# Tuning a nanobody against a DUF2911 domain-containing protein

The target, a DUF2911 domain-containing protein or one domain of it: MKTLARCTLLALAFATALPAIAQDAPMTDHGKSVNGKPLASPAATAEATLDGKTITIKYNSPRMRGRKIMGDLVPYGKEWRTGANPATILITPVDLKIGDLTVPAGTYTLFTLPSAGEWQFIVSKKTGEWGIPYPAGSDFGRTPMMKRELSSPLEDMTIAFEHTEGNKTQLHVKWETTDVYVPVVAQ

The starting nanobody: QVQLVESGGGLVQAGGSLRLSCAASGFTISGYVQAWYRQAPGKEREWVAAIYGSGGNTRYADSVKGRFTISRDNAKNTVYLQMNSLKPEDTAVYYCNVYDPLDDPGGYQYWGQGTQVTVSA

Backbone model:
Amino acid sequence: MKTLARCTLLALAFATALPAIAQDAPMTDHGKSVNGKPLASPAATAEATLDGKTITIKYNSPRMRGRKIMGDLVPYGKEWRTGANPATILITPVDLKIGDLTVPAGTYTLFTLPSAGEWQFIVSKKTGEWGIPYPAGSDFGRTPMMKRELSSPLEDMTIAFEHTEGNKTQLHVKWETTDVYVPVVAQ
Amino acid sequence: QVQLVESGGGLVQAGGSLRLSCAASGFTISGYVQAWYRQAPGKEREWVAAIYGSGGNTRYADSVKGRFTISRDNAKNTVYLQMNSLKPEDTAVYYCNVYDPLDDPGGYQYWGQGTQVTVSA
């Protein structure tokens, strides 16, 4: 915790400006090194090919590192950029049905709304950002997620496509003992 | 827009107490790290205390442990620093800071404008 406290360079602009918000939206490079050292939350990519068309998720994958995650570092009831560092990006060359949403081809930011019960999958039209604060008003839509419990804790937050057949797959977000997912169908 | 506003600073005699507040607007502070930093004239900004997680886990710098208490009220979106047994060396501008504990160092952080605390001998 103490080492994180020394990252003050960006804060000087906020100390003098009201009501300025960080206007930087360059934060789409998930591989960007911090201080020349390997990222604690490394860049990761998930891909599925649906009838020859590739759907891509780009994110940073945080680790548990002995911390309690769900309901603690990832609070229930608050929109989460589903990862660390720059917000998680969905790229699709085709229209997708995600749960009950019809999402046009394009680039989106993925959020989730964690819950002790049913999670929500959130597709946001606001891209190129850190994802804090949550960009309210930019939702394309939300759809419920299915949830199951993993038999043992997963150290690395993992986004994966599973059960890919033809134009169909499941998009999973897994971390700790939580596995939440939605069906995805290329249109 | 995100804003952090500190209050509660002032002039106090050694051995006295002050309570600092940091009110947040534009986002909900639960789920992030809320921290207090301080900067004395001619010195680097130093970490003082932090509170994080839904259970309100706390950490303190050795120089304030046992004298300062960080707390928060999520319903008021506000974090506090209760400062007891104040010493002249506690004299500084105190800053509120919020960041995501999932981020690597150098991620987005939010800072308040600071509140002056002066402890006279």
């Amino acid at each position: 915790m103490k080492t994180l406290a020394r990252c003050t360079l960006l804060a000087l602009a906020f100390a003098t400006a009201l009501p300025a918000i960080a206007q930087d939206a360059p934060m789409t490079d998930h591989g960007k090194s911090v201080n020349g050292k390997p990222l604690a939350s490394p860049a990761a990519t998930a891909e599925a090919t649906l009838d020859g068309k590739t759907i891509t998720i780009k994110y940073n994958s945080p680790r548990m590192r002995g911390r309690k995650i769900m309901g603690d570092l990832v609070p229930y009831g608050k929109e989460w950029r589903t990862g660390a560092n720059p917000a998680t990006i969905l790229i699709t060359p085709v229209d997708l049905k995600i749960g009950d949403l019809t999402v046009p081809a394009g680039t989106y930011t993925l959020f989730t709304l964690p819950s002790a019960g049913e999670w929500q999958f959130i597709v946001s039209k606001k891209t190129g950002e850190w994802g804090i604060p949550y960009p309210a008003g930019s939702d394309f839509g939300r759809t419920p997620m299915m949830k199951r419990e993993l038999s043992s804790p997963l150290e690395d937050m993992t986004i994966a496509f599973e059960h890919t057949e033809g134009n169909k797959t499941q998009l999973h977000v897994k971390w700790e003992t939580t596995d939440v997912y939605v069906p995805v169908v290329a249109q | 827009q995100v804003q952090l506003v500190e209050s509660g600073g002032g002039l106090v005699q050694a051995g006295g107490s002050l309570r600092l507040s940091c009110a947040a607007s534009g986002f909900t502070i639960s789920g992030y790290v809320q921290a207090w930093y301080r900067q004395a004239p001619g010195k680097e900004r130093e970490w003082v205390a932090a509170i994080y997680g839904s259970g309100g886990n706390t950490r303190y710098a050795d120089s304030v442990k046992g004298r300062f208490t960080i707390s928060r009220d999520n319903a008021k979106n506000t974090v506090y620093l209760q400062m007891n047994s104040l010493k002249p060396e506690d004299t500084a501008v105190y800053y509120c800071n919020v960041y995501d504990p999932l981020d690597d160092p150098g991620g987005y952080q939010y800072w308040g404008q600071g509140t002056q605390v002066t402890v006279s001998a």

Residues are numbered sequentially along each chain, not by an antibody scheme. The site lay mostly on target loops, engaged chiefly by the binder's CDR3. Binder Leu102 sat against target Leu73, Trp80 and Trp175, while binder Asp100 and Asp103 formed salt bridges with target Arg81. Binder Asp104 hydrogen-bonded to target Ala40, Ser41 and Asn85.

All structures and binding effects here came from computation, not experiment. Each step altered the best binder so far, called the reference.

## Step 1: Gly55 to Gln

Substituting Gly55 to Gln in CDR2 ranked higher and gave a new reference. Neither residue held a steady target contact, but the pose shifted and binder Leu102 gained packing against target Pro62, suggesting an indirect benefit.

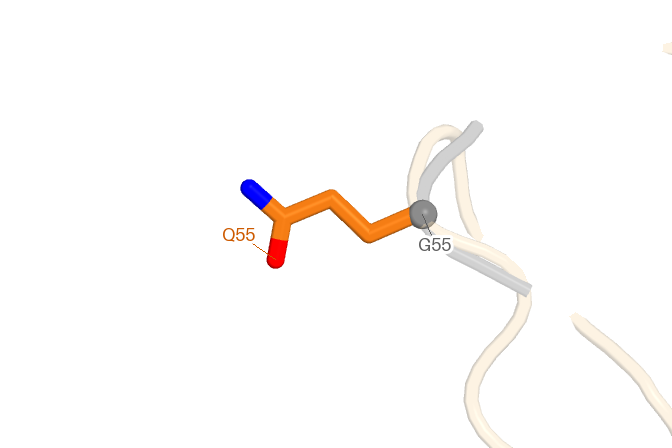
Gly55 to Gln, with the old binder overlaid on the new pose: old residue gray, new orange, and target residues (blue elsewhere) too distant to draw. Dashes in these pictures mark polar contacts in a single prediction; the text counts only contacts that most of the models share.

## Step 2: Leu102 to Phe

With Leu102 to Phe in CDR3, predicted affinity was far lower, so the reference stayed. Leucine had nestled among target Pro62, Leu73, Trp80 and Trp175, whereas the variant could not be placed reliably. The larger, stiffer ring may not have fitted this hydrophobic pocket with the binder otherwise unchanged.

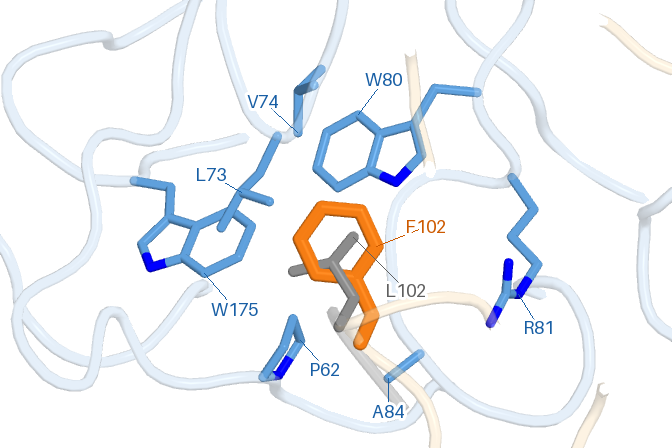
Leu102 to Phe, with target Pro62, Leu73, Trp80 and Trp175.

## Step 3: Ser54 to Glu, Asp104 to Phe

Ser54 to Glu with Asp104 to Phe ranked far lower and was discarded. Ser54 in CDR2 had hydrogen-bonded through its backbone to target Asp72, and Asp104 to target Asn85 and the Ala40 and Ser41 backbone. No dependable pose emerged. A phenyl ring cannot replace a carboxylate's hydrogen bonds, though either substitution could have been responsible.

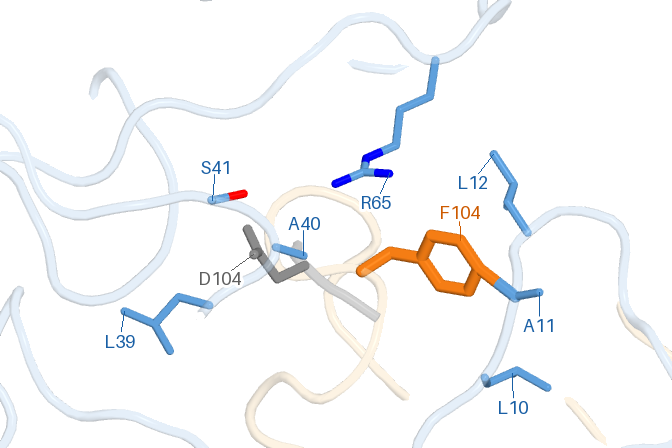
Asp104 to Phe, with target Leu39, Ala40 and Ser41.

## Step 4: Thr28 to Trp, Tyr32 to Trp

Thr28 to Trp and Tyr32 to Trp, both in CDR1, lowered predicted affinity and were dropped. Position 28 only grazed target Lys78 either way. Trp32 still lay against target Ile132 but lost tyrosine's hydrogen bond and packing with Lys78. The pose shifted, perhaps to accommodate the bulkier rings.

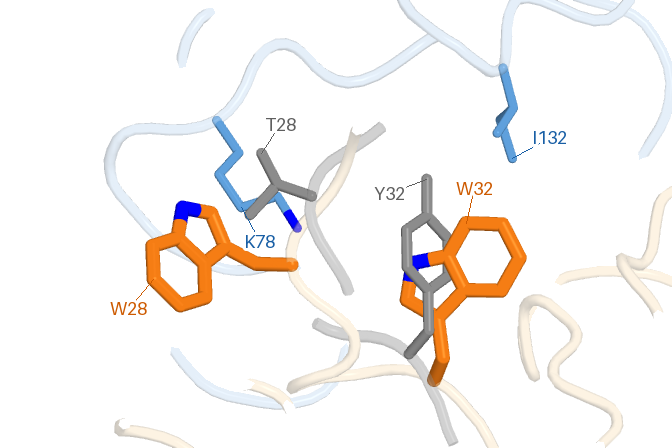
Thr28 to Trp and Tyr32 to Trp, with target Lys78 and Ile132.

## Step 5: Tyr32 to Leu, Tyr99 to Gly

Tyr32 to Leu with Tyr99 to Gly ranked about the same, leaving the reference in place. Leu32 also kept target Ile132 and lost Lys78. In CDR3, Gly99 brushed target Trp130, where tyrosine had lacked a steady partner. Either the Lys78 bond was dispensable or gains in the shifted pose, such as binder Phe27 against target Pro133, offset it.

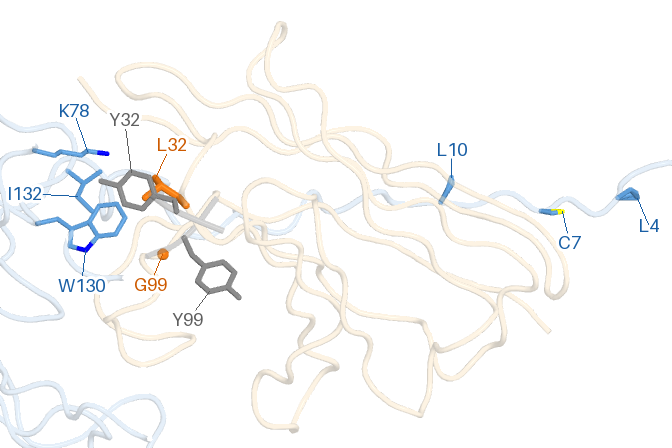
Tyr32 to Leu and Tyr99 to Gly, with target Lys78, Trp130 and Ile132.

## Step 6: Gly107 to Lys

Gly107 to Lys in CDR3 ranked lower and was not kept. Glycine had skimmed target Val34, and lysine found no lasting contact. As the pose moved, binder Leu102 gained backbone hydrogen bonds, but binder Asp103 lost its salt bridge to target Arg81 and hydrogen bonds to Asn85 and Trp130, possibly an unfavorable trade.

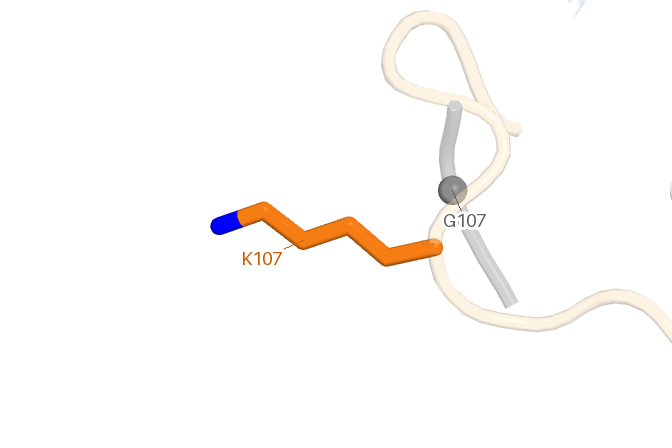
Gly107 to Lys, with the old binder overlaid on the new pose and no target residue near enough to draw.

## Step 7: Ser30 to Glu, Leu102 to Phe, Tyr108 to Ile

Together, Ser30 to Glu, Leu102 to Phe and Tyr108 to Ile raised predicted affinity and were carried forward. In CDR1, position 30 went from grazing target Lys78 to resting on Pro75. Ile108 retained tyrosine's contact with target Trp130. Phe102 kept target Pro62, Leu73 and Trp175, left Trp80, and added Arg67, Val74 and Ala84. CDR2 also gained hydrogen bonds to target Asp72.

Since Phe102 alone had ranked far lower, its companions probably permitted a pose that accommodated the ring.

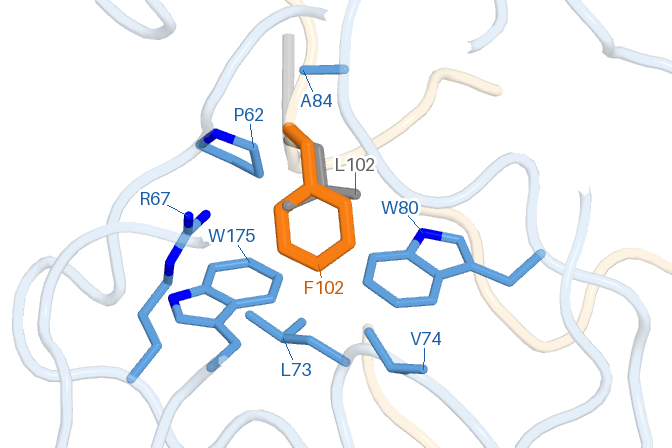
Leu102 to Phe, with target Pro62, Arg67, Leu73, Val74, Ala84 and Trp175.

## Step 8: Thr28 to Ser, Asp104 to Glu

Thr28 to Ser plus Asp104 to Glu ranked far lower, and the reference held. Ser28 loosened threonine's packing against target Lys78. Glu104 reproduced aspartate's contacts, but the pose shifted and binder Phe102 lost a backbone hydrogen bond to target Ser41. These differences hardly explain so large a drop, although glutamate's extra methylene may have strained the loop.

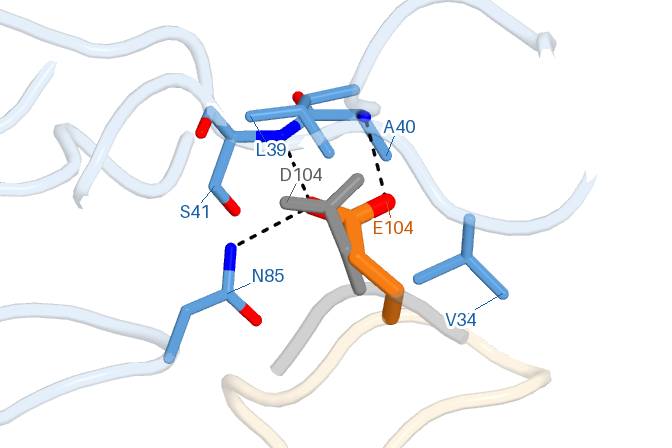
Asp104 to Glu, with target Leu39, Ala40, Ser41 and Asn85.

## Step 9: Ser54 to Glu, Asp100 to Tyr

After Ser54 to Glu and Asp100 to Tyr, predicted affinity was far lower, and neither was retained. The model gave no trustworthy pose. Tyrosine cannot form Asp100's salt bridge with target Arg81, and glutamate might repel target Asp72, serine's hydrogen-bonding partner. Glu54 also featured in step 3, making it a suspect, though an unproven one.

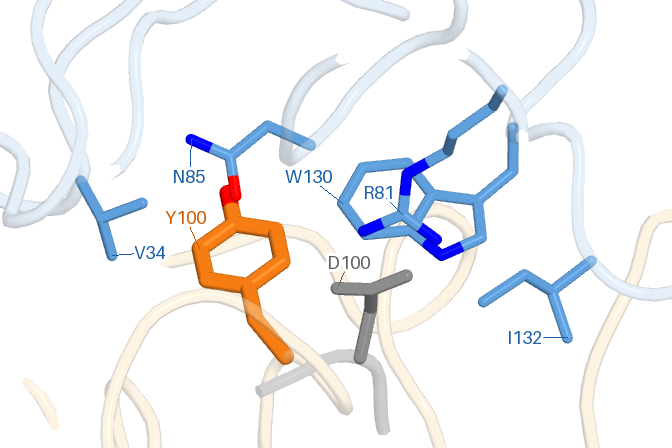
Asp100 to Tyr, with target Arg81, Trp130 and Ile132.

## Step 10: Pro105 to Tyr, Gly107 to Lys

The design with Pro105 to Tyr and Gly107 to Lys ranked higher and became the reference. Both old CDR3 residues had scarcely reached the target. Tyr105 now spread over target Ala25, Pro26, Val34, Leu39 and Asn85, while Lys107 lay along target Ala25, Met27 and Trp130, presumably using its hydrocarbon stem. Lysine alone had ranked lower on an earlier reference, so replacing the rigid proline may have helped position it.

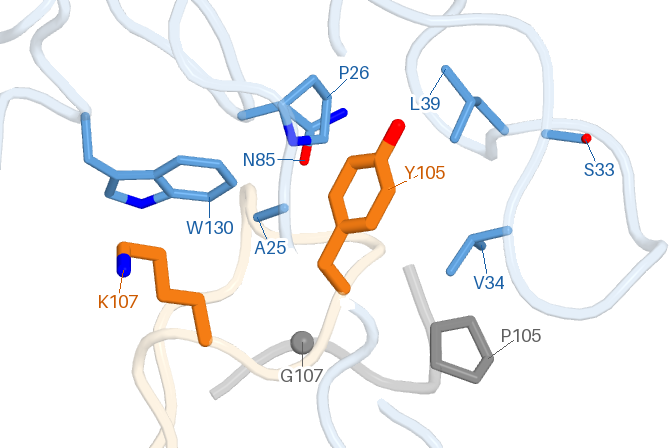
Pro105 to Tyr and Gly107 to Lys, old binder overlaid on the new pose, with target Ala25, Pro26, Val34, Leu39 and Trp130.

## Step 11: Tyr105 to Asp, Lys107 to Gly

Tyr105 to Asp with Lys107 to Gly sent predicted affinity far lower, so the reference stood. Asp105 hydrogen-bonded to target Ser33 and the Val34 backbone but packed only against Val34, and Gly107 had no steady contact. The new polar bonds apparently could not replace broad nonpolar packing.

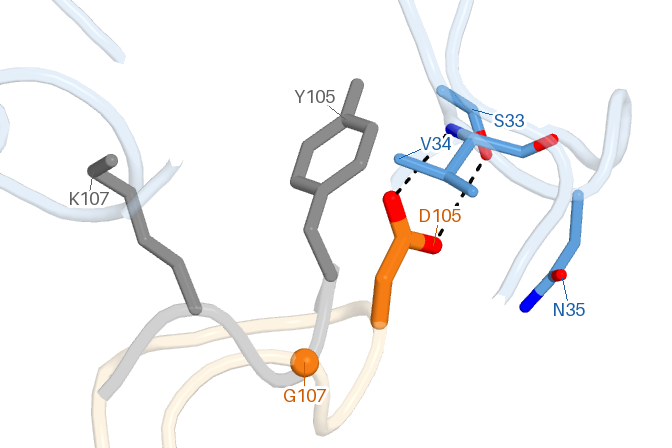
Tyr105 to Asp and Lys107 to Gly, old binder overlaid on the new pose, with target Ser33, Val34 and Asn35.

## Step 12: Ser54 to Asn, Ile108 to Val

Ser54 to Asn and Ile108 to Val left the ranking essentially unchanged and were not adopted. Asn54 lost serine's side-chain bond to target Asp72 but preserved those from its own backbone. Val108, also branched and hydrophobic, still touched target Trp130 and Ile132. This continuity probably explains the tolerance.

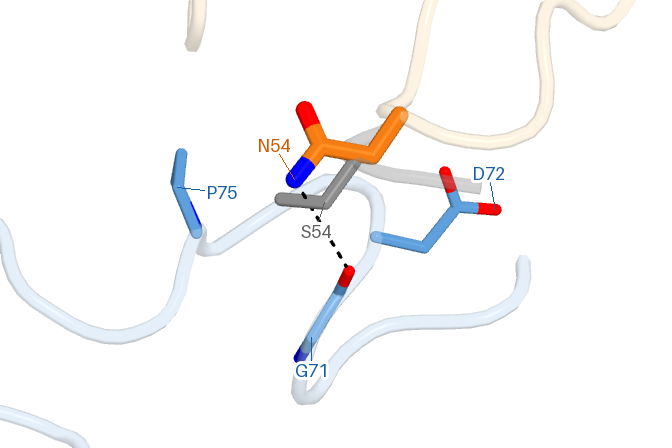
Ser54 to Asn, with target Gly71, Asp72 and Pro75.

## Step 13: Glu30 to Trp, Tyr99 to Phe

With Glu30 to Trp and Tyr99 to Phe, predicted affinity was about level, and the reference remained. Position 30 exchanged a backbone hydrogen bond to target Lys78 for packing against Pro75, while position 99 moved from target Phe14 to Pro19. The exchanges may have been minor or balanced.

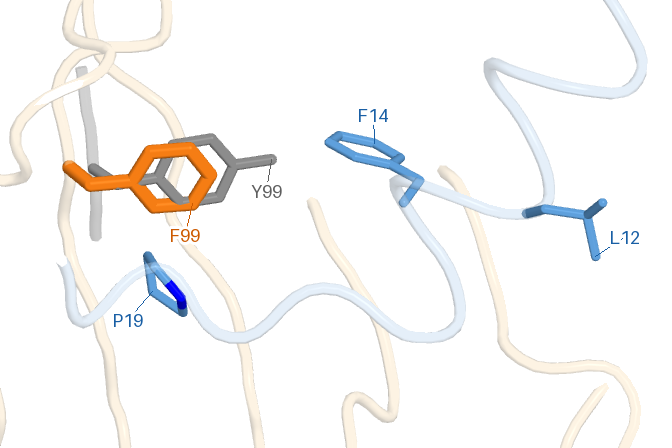
Tyr99 to Phe, with target Leu12, Phe14 and Pro19.

## Step 14: Ile29 to Leu, Tyr52 to Ile

Ile29 to Leu in CDR1 and Tyr52 to Ile in CDR2 ranked higher, and both were kept. Position 29 had no steady target contact before or after, and position 52 remained marginally in touch with target Asp72 and Leu73. The pose shifted and binder Tyr32 regained its hydrogen bond to target Lys78, but other contacts disappeared, leaving the gain without a clear explanation.

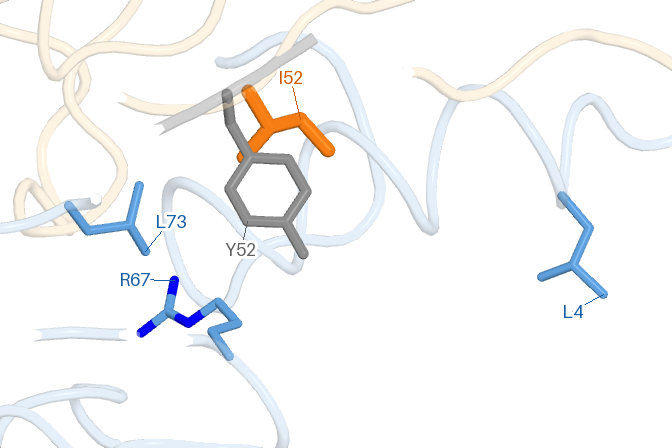
Tyr52 to Ile, with target Leu4, Arg67 and Leu73.

## Step 15: Asp103 to Asn, Tyr105 to Lys

Combining Asp103 to Asn with Tyr105 to Lys ranked far lower and was rejected. Asp103 by now only packed against target Trp130, as did asparagine. Lys105 hydrogen-bonded to the backbone of target Asp29 but gave up Ala25, Pro26, Val34 and Trp130. Losing the ring's coverage is a plausible cause, though removing the charge at 103 may also have mattered.

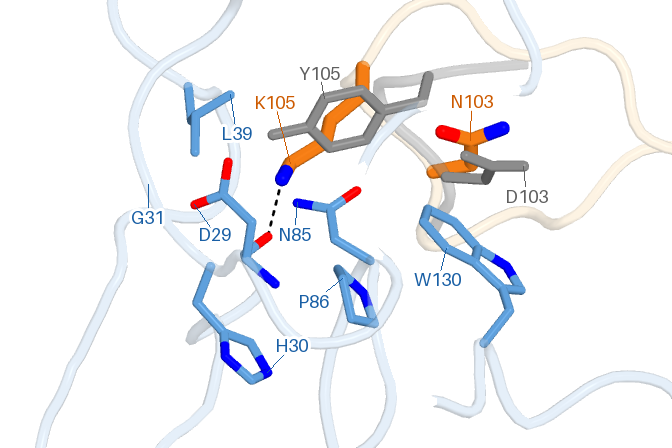
Asp103 to Asn and Tyr105 to Lys, with target Asp29, Leu39, Asn85 and Trp130.

## The resulting design

The best design came from step 14 and ranked far higher than the start, with a confidently predicted interface. It carried Ile29 to Leu, Ser30 to Glu, Tyr52 to Ile, Gly55 to Gln, Leu102 to Phe, Pro105 to Tyr, Gly107 to Lys and Tyr108 to Ile.

Its sequence: QVQLVESGGGLVQAGGSLRLSCAASGFTLEGYVQAWYRQAPGKEREWVAAIIGSQGNTRYADSVKGRFTISRDNAKNTVYLQMNSLKPEDTAVYYCNVYDPFDDYGKIQYWGQGTQVTVSA

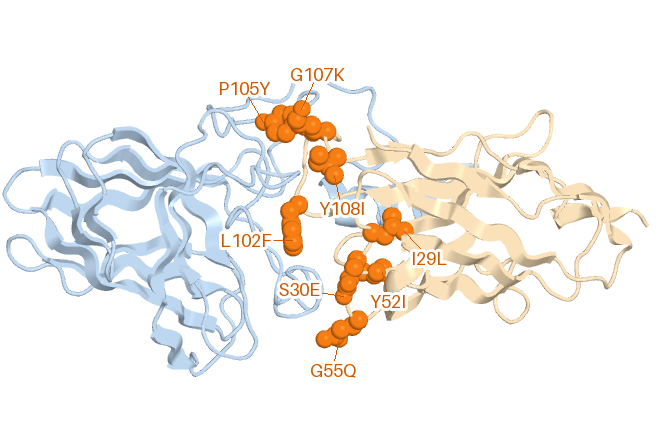
The whole final complex, target pale blue and binder pale orange, with side chains that differ from the start as orange spheres.

## What this target wants from a binder

The predictions favored an interface carried by CDR3, mixing acidic anchors with aromatic packing. Binder Asp100 paired with target Arg81, and binder Asp104 bonded to target Ala40, Ser41 and Asn85. Binder Phe102 occupied the target's Pro62, Leu73 and Trp175 pocket, while binder Tyr105 and Lys107 covered the surface around target Ala25 and Trp130. Position 108 suited a branched hydrophobic residue, and position 54 a small, neutral polar one beside target Asp72.

The predictions disfavored designs with Glu54, Tyr100, Phe or Glu at 104, Asp or Lys at 105, or tryptophans at 28 and 32, although all were tested only in pairs. They also argued against introducing Phe102 or Lys107 in isolation, since each ranked higher only alongside other substitutions.